# Nanobody design against a phage tail collar domain-containing protein

A loop threonine, met by two binder loops and the binder's framework, marked the site studied on this bacterial phage tail collar domain-containing protein. All structures and binding effects described here came from computational prediction, and none was measured in a laboratory.

Target sequence: MSEFFLGQIMMTGFAFAPRYFAQCNGQLLPINQNQALFSLLGTRFGGNGSTTFALPEMRGRTPLGFSPSADANWQPAPLPIGQSSGAENVSLLPSNLPAHNHLLECSSTAGNNRGPSGRSFGTNASTSGPATALYAAPGTLVAMNPATVAQAGGSQPHPNLQPYTTLNFCIALSGIFPSRS

Starting nanobody (VHH) sequence: DVQLVESGGGLVQPGGSLRLSCAYSGSLGDNFAIDWYRQAPGKERELVAGIFIDRDTNADSTNYADSVKGRFTISRDSAKNTVYLQMNSLKPEDTAVYYCNAQLTVNYRVVNYWGQGTQVTVSS

Structure prediction before any mutation:
Amino acid sequence: MSEFFLGQIMMTGFAFAPRYFAQCNGQLLPINQNQALFSLLGTRFGGNGSTTFALPEMRGRTPLGFSPSADANWQPAPLPIGQSSGAENVSLLPSNLPAHNHLLECSSTAGNNRGPSGRSFGTNASTSGPATALYAAPGTLVAMNPATVAQAGGSQPHPNLQPYTTLNFCIALSGIFPSRS
Amino acid sequence: DVQLVESGGGLVQPGGSLRLSCAYSGSLGDNFAIDWYRQAPGKERELVAGIFIDRDTNADSTNYADSVKGRFTISRDSAKNTVYLQMNSLKPEDTAVYYCNAQLTVNYRVVNYWGQGTQVTVSS
């Protein structure tokens, strides 16, 4: 059998943890029975550090490379081991919308009716004299009925997951202790 | 929802014994820790003893602070959902409020629950 490091995480195509491994399901383990593994993981993935520590939670999550960089010009910001972030669903705020507009439309036909029901504004034309004056300098402005521009959208969350294929993540509970140089 | 109820505190003379109880209820799942902490006046809360409960295997794991090893024993009664702390050979420095803590995983996050505490006083 090939040797593996204690605390090594591997991906598998089968739905169980092989001998000497556990699935990375965020479960708590007792420190007293796993002291060597605890010396490597600490509480970076959870636990109280006295009785318990946690394994990584990988179910429904994407691994991301650890980055301790201190370079102020580098993006992304430093990412410690065990950090968890992201969202499966996102609701848009007004500040998230791209610039856009809504056209106010009117008819190209001359106005011919006093009532609005079933109708649009028409042009200001006359067959027997000058067109009716419809415009004025801006003065004190008043709001038209707020329903003039209808409300749309309900801020419902949308999915925020890329296409994916799931694999099983397992962590070694025993193996060669990885020494620092 | 998890609830913890401590009992068994009181006044005892040096060299005496007490048994504290922590009755736990609610949705704790199959793997969780029950720990006893204590806080003396003017001091920070410190671990006294802990038990990791594995309902699937019944392979419990215990740990103790150095200051109480050999004098205190943590145990459980699964039928009563209760963890006990047997405190023997009590000393005046064991005087504190003793708190029960439960630690478990909820929705992929580690969560802590605390009891209200029970007073233990060791004096003549």

Residues were numbered sequentially along each chain, without an antibody numbering scheme. The threonine, target T51, lay against binder A33 in CDR1, grazed CDR2, and formed hydrogen bonds with binder D35 and N63. Binder F52 in CDR2 covered target L28, L29, P30 and T52, while framework S61 and T62 reached the helix carrying target N32 and Q33. In CDR3, Q103 bonded to target N48 and T52, Y108 rested against target E57 and R59, and V110 met target L28.

Each step was made on the current lead, meaning the best design up to that point, and was compared with it.

## Step 1: G50S

Predicted affinity following G50S fell sharply relative to the starting design, which remained the current lead. Binder G50, in CDR2, had only grazed target T51, yet with serine there the complex could not be modelled reliably. Glycine has no side chain, so the position may have lacked room for one.

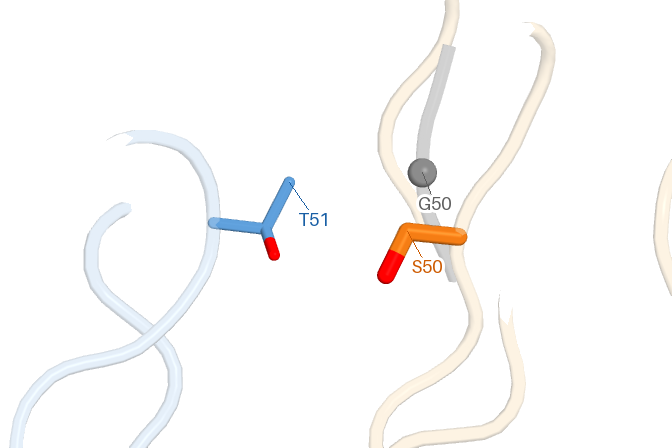
G50S beside target T51, with the old residue in gray, the new one in orange and the target in blue. The close-ups each come from a single predicted structure, whose polar contacts are dashed; the text goes by what most predictions agree on, which may be fewer bonds.

## Step 2: G50E

For the G50E variant, predicted binding deteriorated greatly, and the substitution was dropped. No dependable binding arrangement emerged. Glutamate brought both length and negative charge to the spot beside target T51, which probably could not accommodate them.

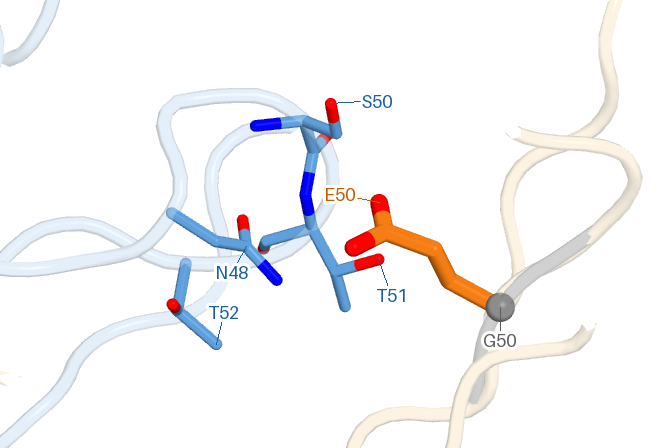
G50E overlaid on the earlier pose, near target N48, S50, T51 and T52.

## Step 3: G50S + F52N + T105D + Y108M

The G50S + F52N + T105D + Y108M variant was predicted to associate far less readily than the current lead and was discarded. It lacked the rings that had covered target L28 to P30 and target E57 and R59, and its placement was uncertain. G50S had been damaging alone, so the effects of the other substitutions stayed unknown.

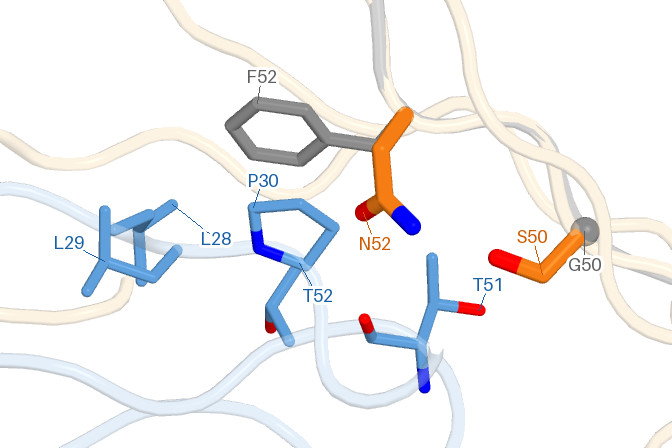
F52N and G50S overlaid on the earlier pose, near target L28, L29, P30, T51 and T52.

## Step 4: F52D

Once F52D was made, the modelled interaction was severely undermined, so phenylalanine stayed. Its ring had lain across target L28, L29, P30 and T52, whereas the aspartate variant found no convincing fit. A short, charged side chain was probably a poor partner for this largely nonpolar patch, since burying a carboxylate strips away its water.

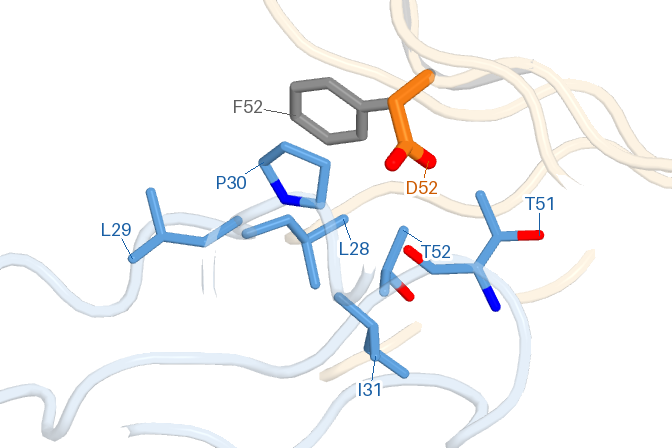
F52D overlaid on the earlier pose, near target L28 to I31, T51 and T52.

## Step 5: A33Y + D35N

As a result of A33Y + D35N, computed affinity decreased steeply, and neither was kept. In CDR1, A33 had touched target T51, and D35 had hydrogen-bonded to target N48 and T51. The variant could not be placed with confidence. Tyrosine may have crowded the target loop, but its effect could not be separated from that of asparagine.

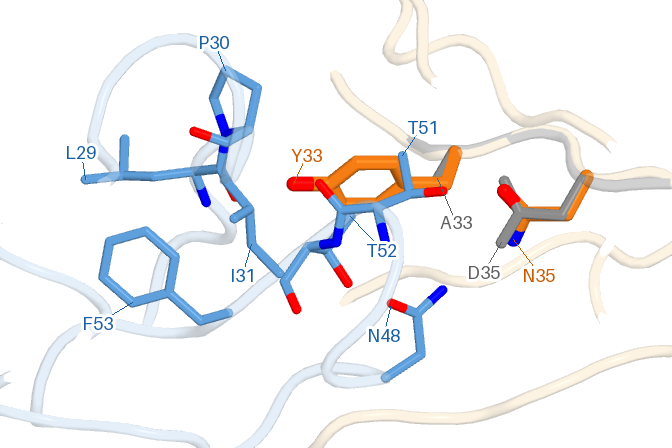
A33Y + D35N overlaid on the earlier pose, near target residues including P30, N48 and T51.

## Step 6: F52S + Y108F

Following F52S + Y108F, expected affinity dropped far below that of the current lead, which stood. No reliable complex was obtained. Binder position 108 lost only a hydroxyl, while position 52 lost its whole ring over target L28 to P30, making F52S the likelier cause.

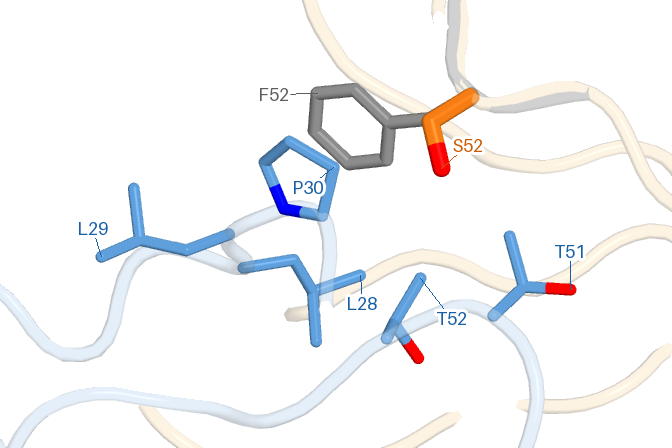
F52S overlaid on the earlier pose, near target L28, L29, P30, T51 and T52.

## Step 7: F52S + A59V

For the F52S + A59V variant, modelled binding worsened markedly, and the pair was set aside. Binder A59, in CDR2, had made no lasting target contact, and the variant's contacts were unresolved. The substitution shared with the previous step again suggested that serine could not cover the nonpolar patch.

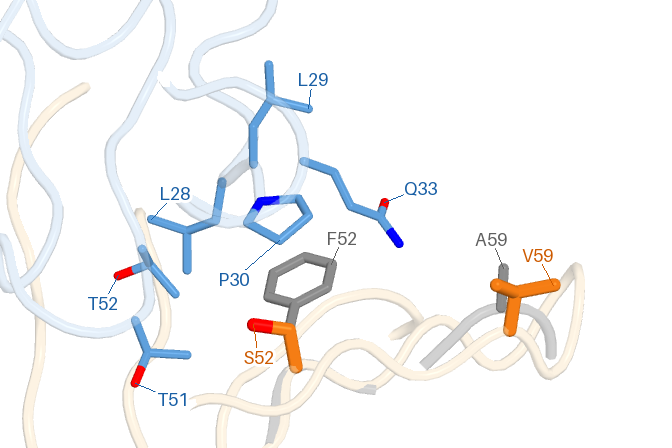
F52S + A59V overlaid on the earlier pose, near target L28 to P30, Q33, T51 and T52.

## Step 8: G50A

The G50A variant was predicted to bind far less readily than the current lead, so glycine was retained. Even a methyl group beside target T51 left the binder without a settled position. This pointed to very tight space, or to a backbone shape that only glycine adopts easily.

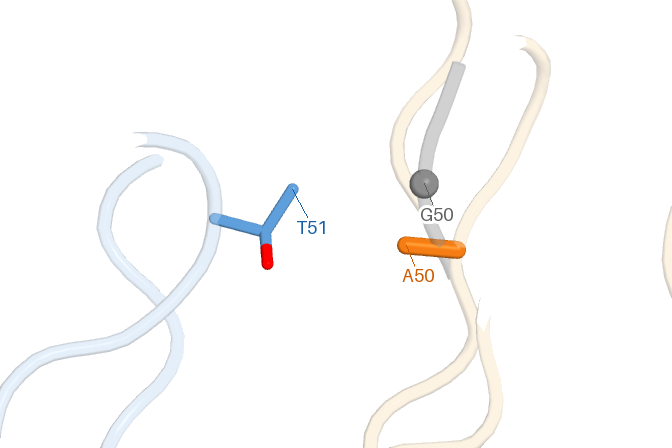
G50A beside target T51.

## Step 9: D35E + A59L + Y108F + V110F

Once D35E + A59L + Y108F + V110F was introduced, the computed interaction weakened, and the set was not adopted. D35E lengthened the acid that had bonded to target N48 and T51, and V110F enlarged the side chain against target L28. Either could have disturbed the fit, but the model was too uncertain to assign a cause.

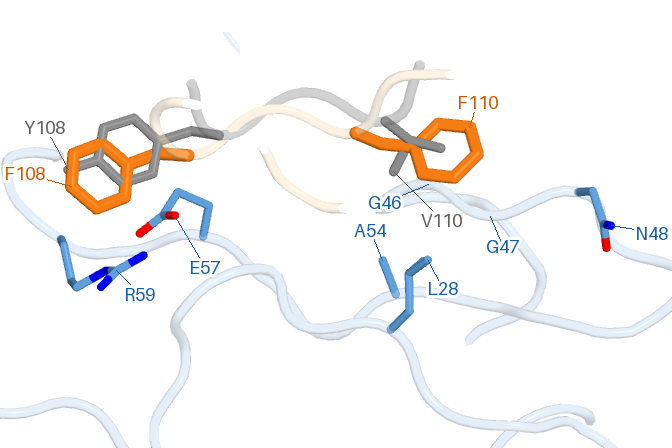
V110F and Y108F near target residues including L28, G47, E57 and R59.

## Step 10: L104K

Predicted affinity after L104K was much lower than that of the current lead, and leucine stayed. Binder L104, in CDR3, had only brushed target L28, and the variant gave no trustworthy arrangement. So slight a contact did not explain the loss, although the new positive charge may have unsettled the loop.

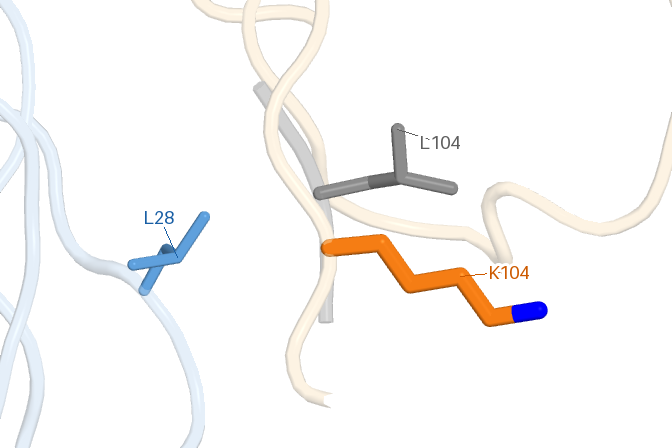
L104K beside target L28.

## Step 11: D35S + G50L + F52V + V110S

For the D35S + G50L + F52V + V110S variant, expected binding deteriorated badly, and nothing was carried forward. The set shortened side chains that had met target L28, P30, N48 and T51 while adding bulk at binder position 50. No clear binding mode remained, and no single substitution could be blamed.

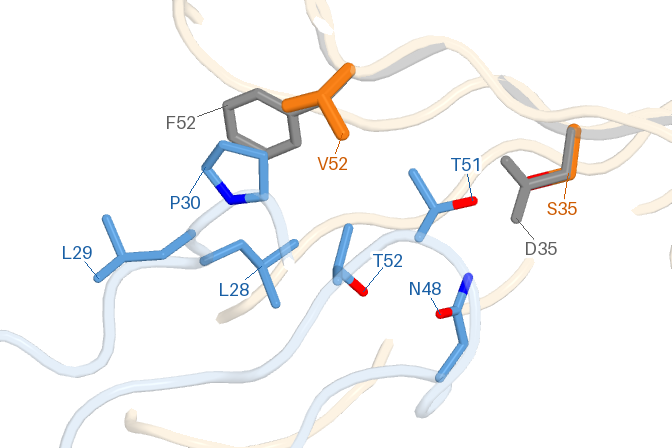
F52V and D35S overlaid on the earlier pose, near target L28 to P30, N48, T51 and T52.

## Step 12: Q103F

The Q103F variant was computed to associate much less readily than the current lead and was rejected. Binder Q103 had lain against target G47 and N48, hydrogen-bonding to target N48, including its backbone, and to target T52. A phenyl ring cannot supply those bonds, which plausibly explained why the variant had no well-defined fit.

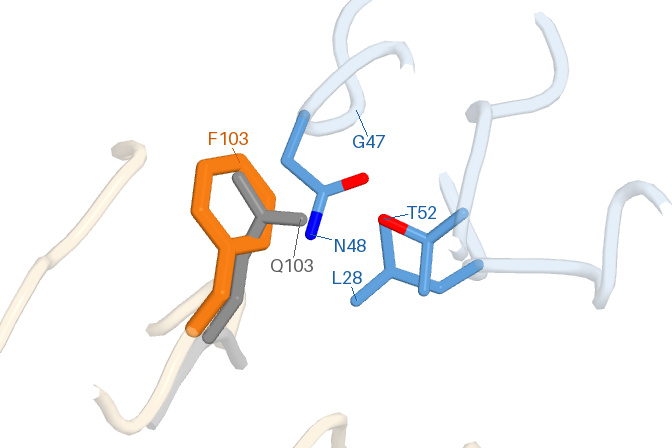
Q103F near target L28, G47, N48 and T52.

## Step 13: I51F + F52L + L104I + Y108F

With I51F + F52L + L104I + Y108F in place, the predicted interaction was greatly weakened, and the current lead was unchanged. Binder I51 and L104 had made only glancing contact with target T51 and L28, respectively, while F52 had covered the nonpolar patch. Every new side chain was hydrophobic, yet the complex was poorly defined, suggesting that shape mattered too.

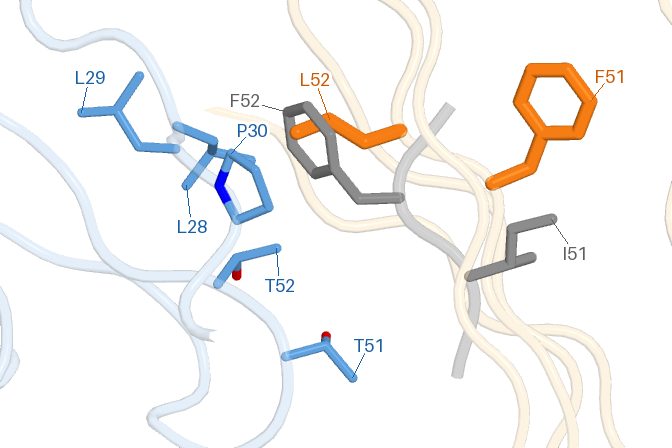
F52L and I51F near target L28, L29, P30, T51 and T52.

## Step 14: A59K

As a result of A59K, predicted affinity increased, and this variant became the current lead. Alanine had made no steady contact, whereas the longer lysine just reached target Q33. Binder N63 also gained a hydrogen bond to the backbone of target S50. Lysine may have suited this polar edge and shifted the framework a little, since its own contact seemed too light to explain the gain.

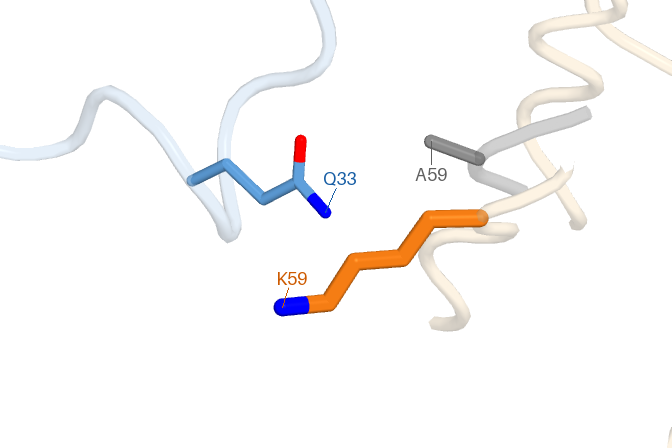
A59K beside target Q33.

## Step 15: F52I + T105S

Modelled affinity following F52I + T105S decreased relative to the current lead, and the pair was dropped. Binder T105, in CDR3, had skimmed target G26, Q27 and L28, and the variant's contacts could not be established. Branched isoleucine may have covered target L28 to P30 less well than a flat ring, though neither substitution was tested alone.

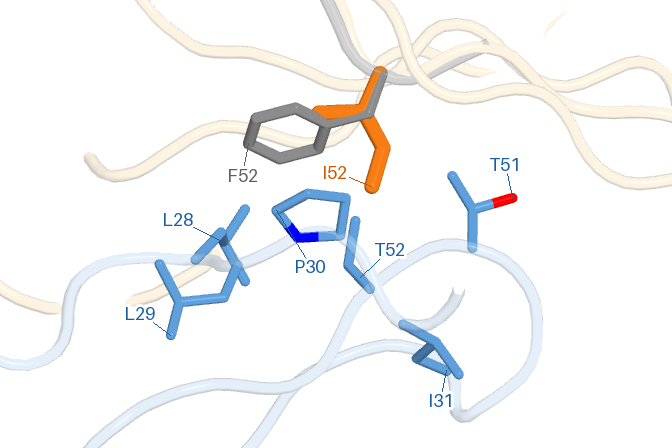
F52I overlaid on the earlier pose, near target L28 to I31, T51 and T52.

## Step 16: T57S + Y108G

For the T57S + Y108G variant, predicted binding improved greatly, and both joined A59K in the current lead. Binder position 57, in CDR2, had no persistent target contact before or after. Binder Y108 had leaned on target E57 and R59, while glycine only brushed these and target N25 and G26.

Elsewhere, binder T105 gained a hydrogen bond to the backbone of target G26, and binder Q103 lost its bond to the backbone of target N48. A small, flexible residue may have let CDR3 settle differently, but a contribution from T57S could not be excluded.

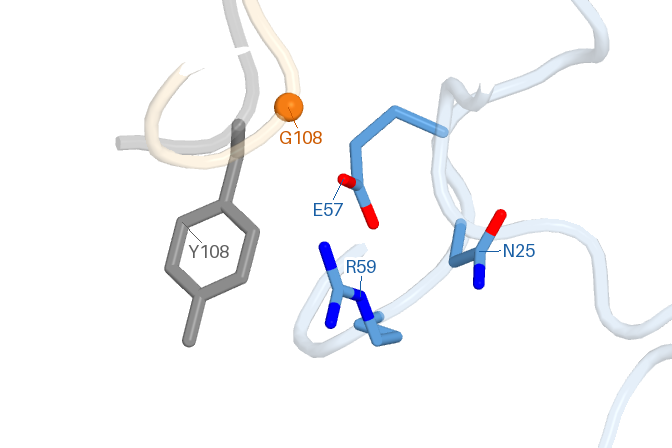
Y108G near target N25, E57 and R59.

## Step 17: G50P + N107Y

The G50P + N107Y variant was expected to associate far less readily than the current lead and was not kept. Binder G50 and N107 had lightly touched target T51 and E57, respectively, and no credible complex was found after the change. Proline adds bulk and restricts the backbone, so the loss fitted the earlier results at position 50, leaving the role of N107Y in CDR3 open.

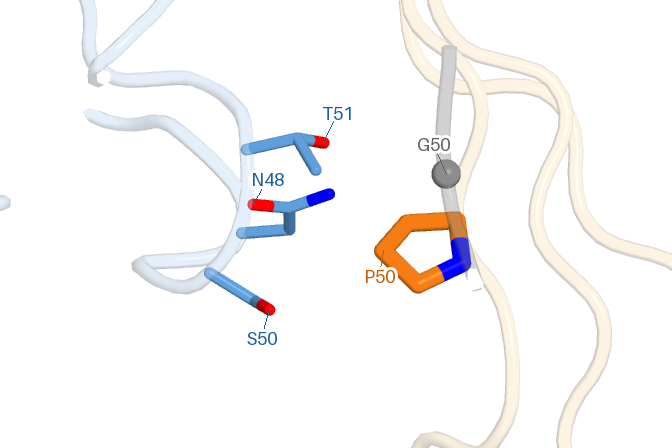
G50P near target N48, S50 and T51.

## Step 18: D35H + Q103E + L104W + T105S

Once D35H + Q103E + L104W + T105S was made, the modelled interaction strengthened, and all four entered the current lead. Binder H35 kept the contact and hydrogen bond with target T51 but gave up the bond to target N48. Binder E103 engaged that asparagine through both its side chain and its backbone, kept the bond to target T52 and still lay against target L28. Binder W104 only grazed target L28, as leucine had, and S105 preserved the bond to the backbone of target G26.

The backbone of binder G108 gained a hydrogen bond to target E57, and V110 gained contact with target G47. Binder L47 lost its contact with target S50, and N63 lost its bond to target T51. Moving the acidic group from position 35 to 103 may have suited this polar loop, although no substitution could be credited individually.

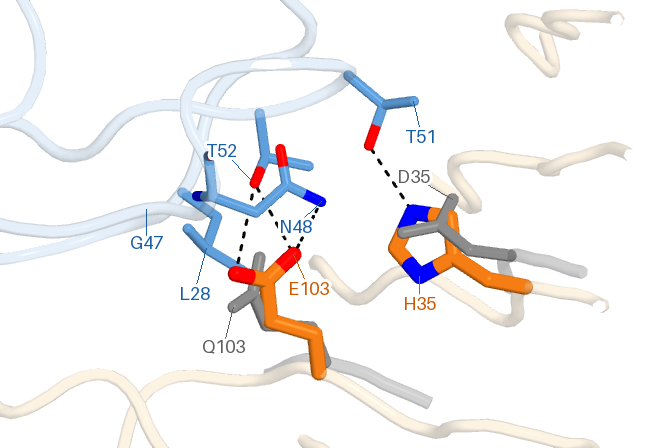
Q103E and D35H near target L28, G47, N48, T51 and T52.

## The resulting design

The best design overall came from step 18 and carried D35H + T57S + A59K + Q103E + L104W + T105S + Y108G. It was predicted to bind far better than the starting nanobody, with a confidently modelled interface.

Final sequence: DVQLVESGGGLVQPGGSLRLSCAYSGSLGDNFAIHWYRQAPGKERELVAGIFIDRDSNKDSTNYADSVKGRFTISRDSAKNTVYLQMNSLKPEDTAVYYCNAEWSVNGRVVNYWGQGTQVTVSS

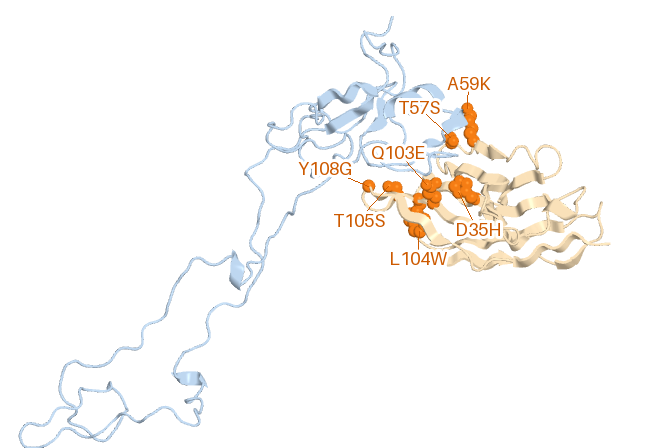
The whole final complex, with the target in pale blue, the binder in pale orange and side chains that differ from the start as orange spheres.

## What this target wanted from a binder

The predictions favored an aromatic ring at binder position 52, spread over target L28, L29, P30 and T52, and glycine at binder position 50 beside target T51. They favored hydrogen-bonding side chains at binder positions 35 and 103, with histidine meeting target T51 and glutamate meeting target N48 and T52 in the best design.

Around that core, the favored binder had a small hydroxyl side chain at 105 for the backbone of target G26, glycine at 108 near target E57, and valine at 110 against target L28, G46 and G47. Framework S61 and T62 held target N32, and lysine was preferred to alanine at binder position 59.

The predictions argued against every side chain tried at binder position 50, and against aspartate at 52, phenylalanine at 103 and lysine at 104. The other replacements of binder F52, including the aliphatic ones, were tested only in combinations, but every such variant was predicted to bind less well.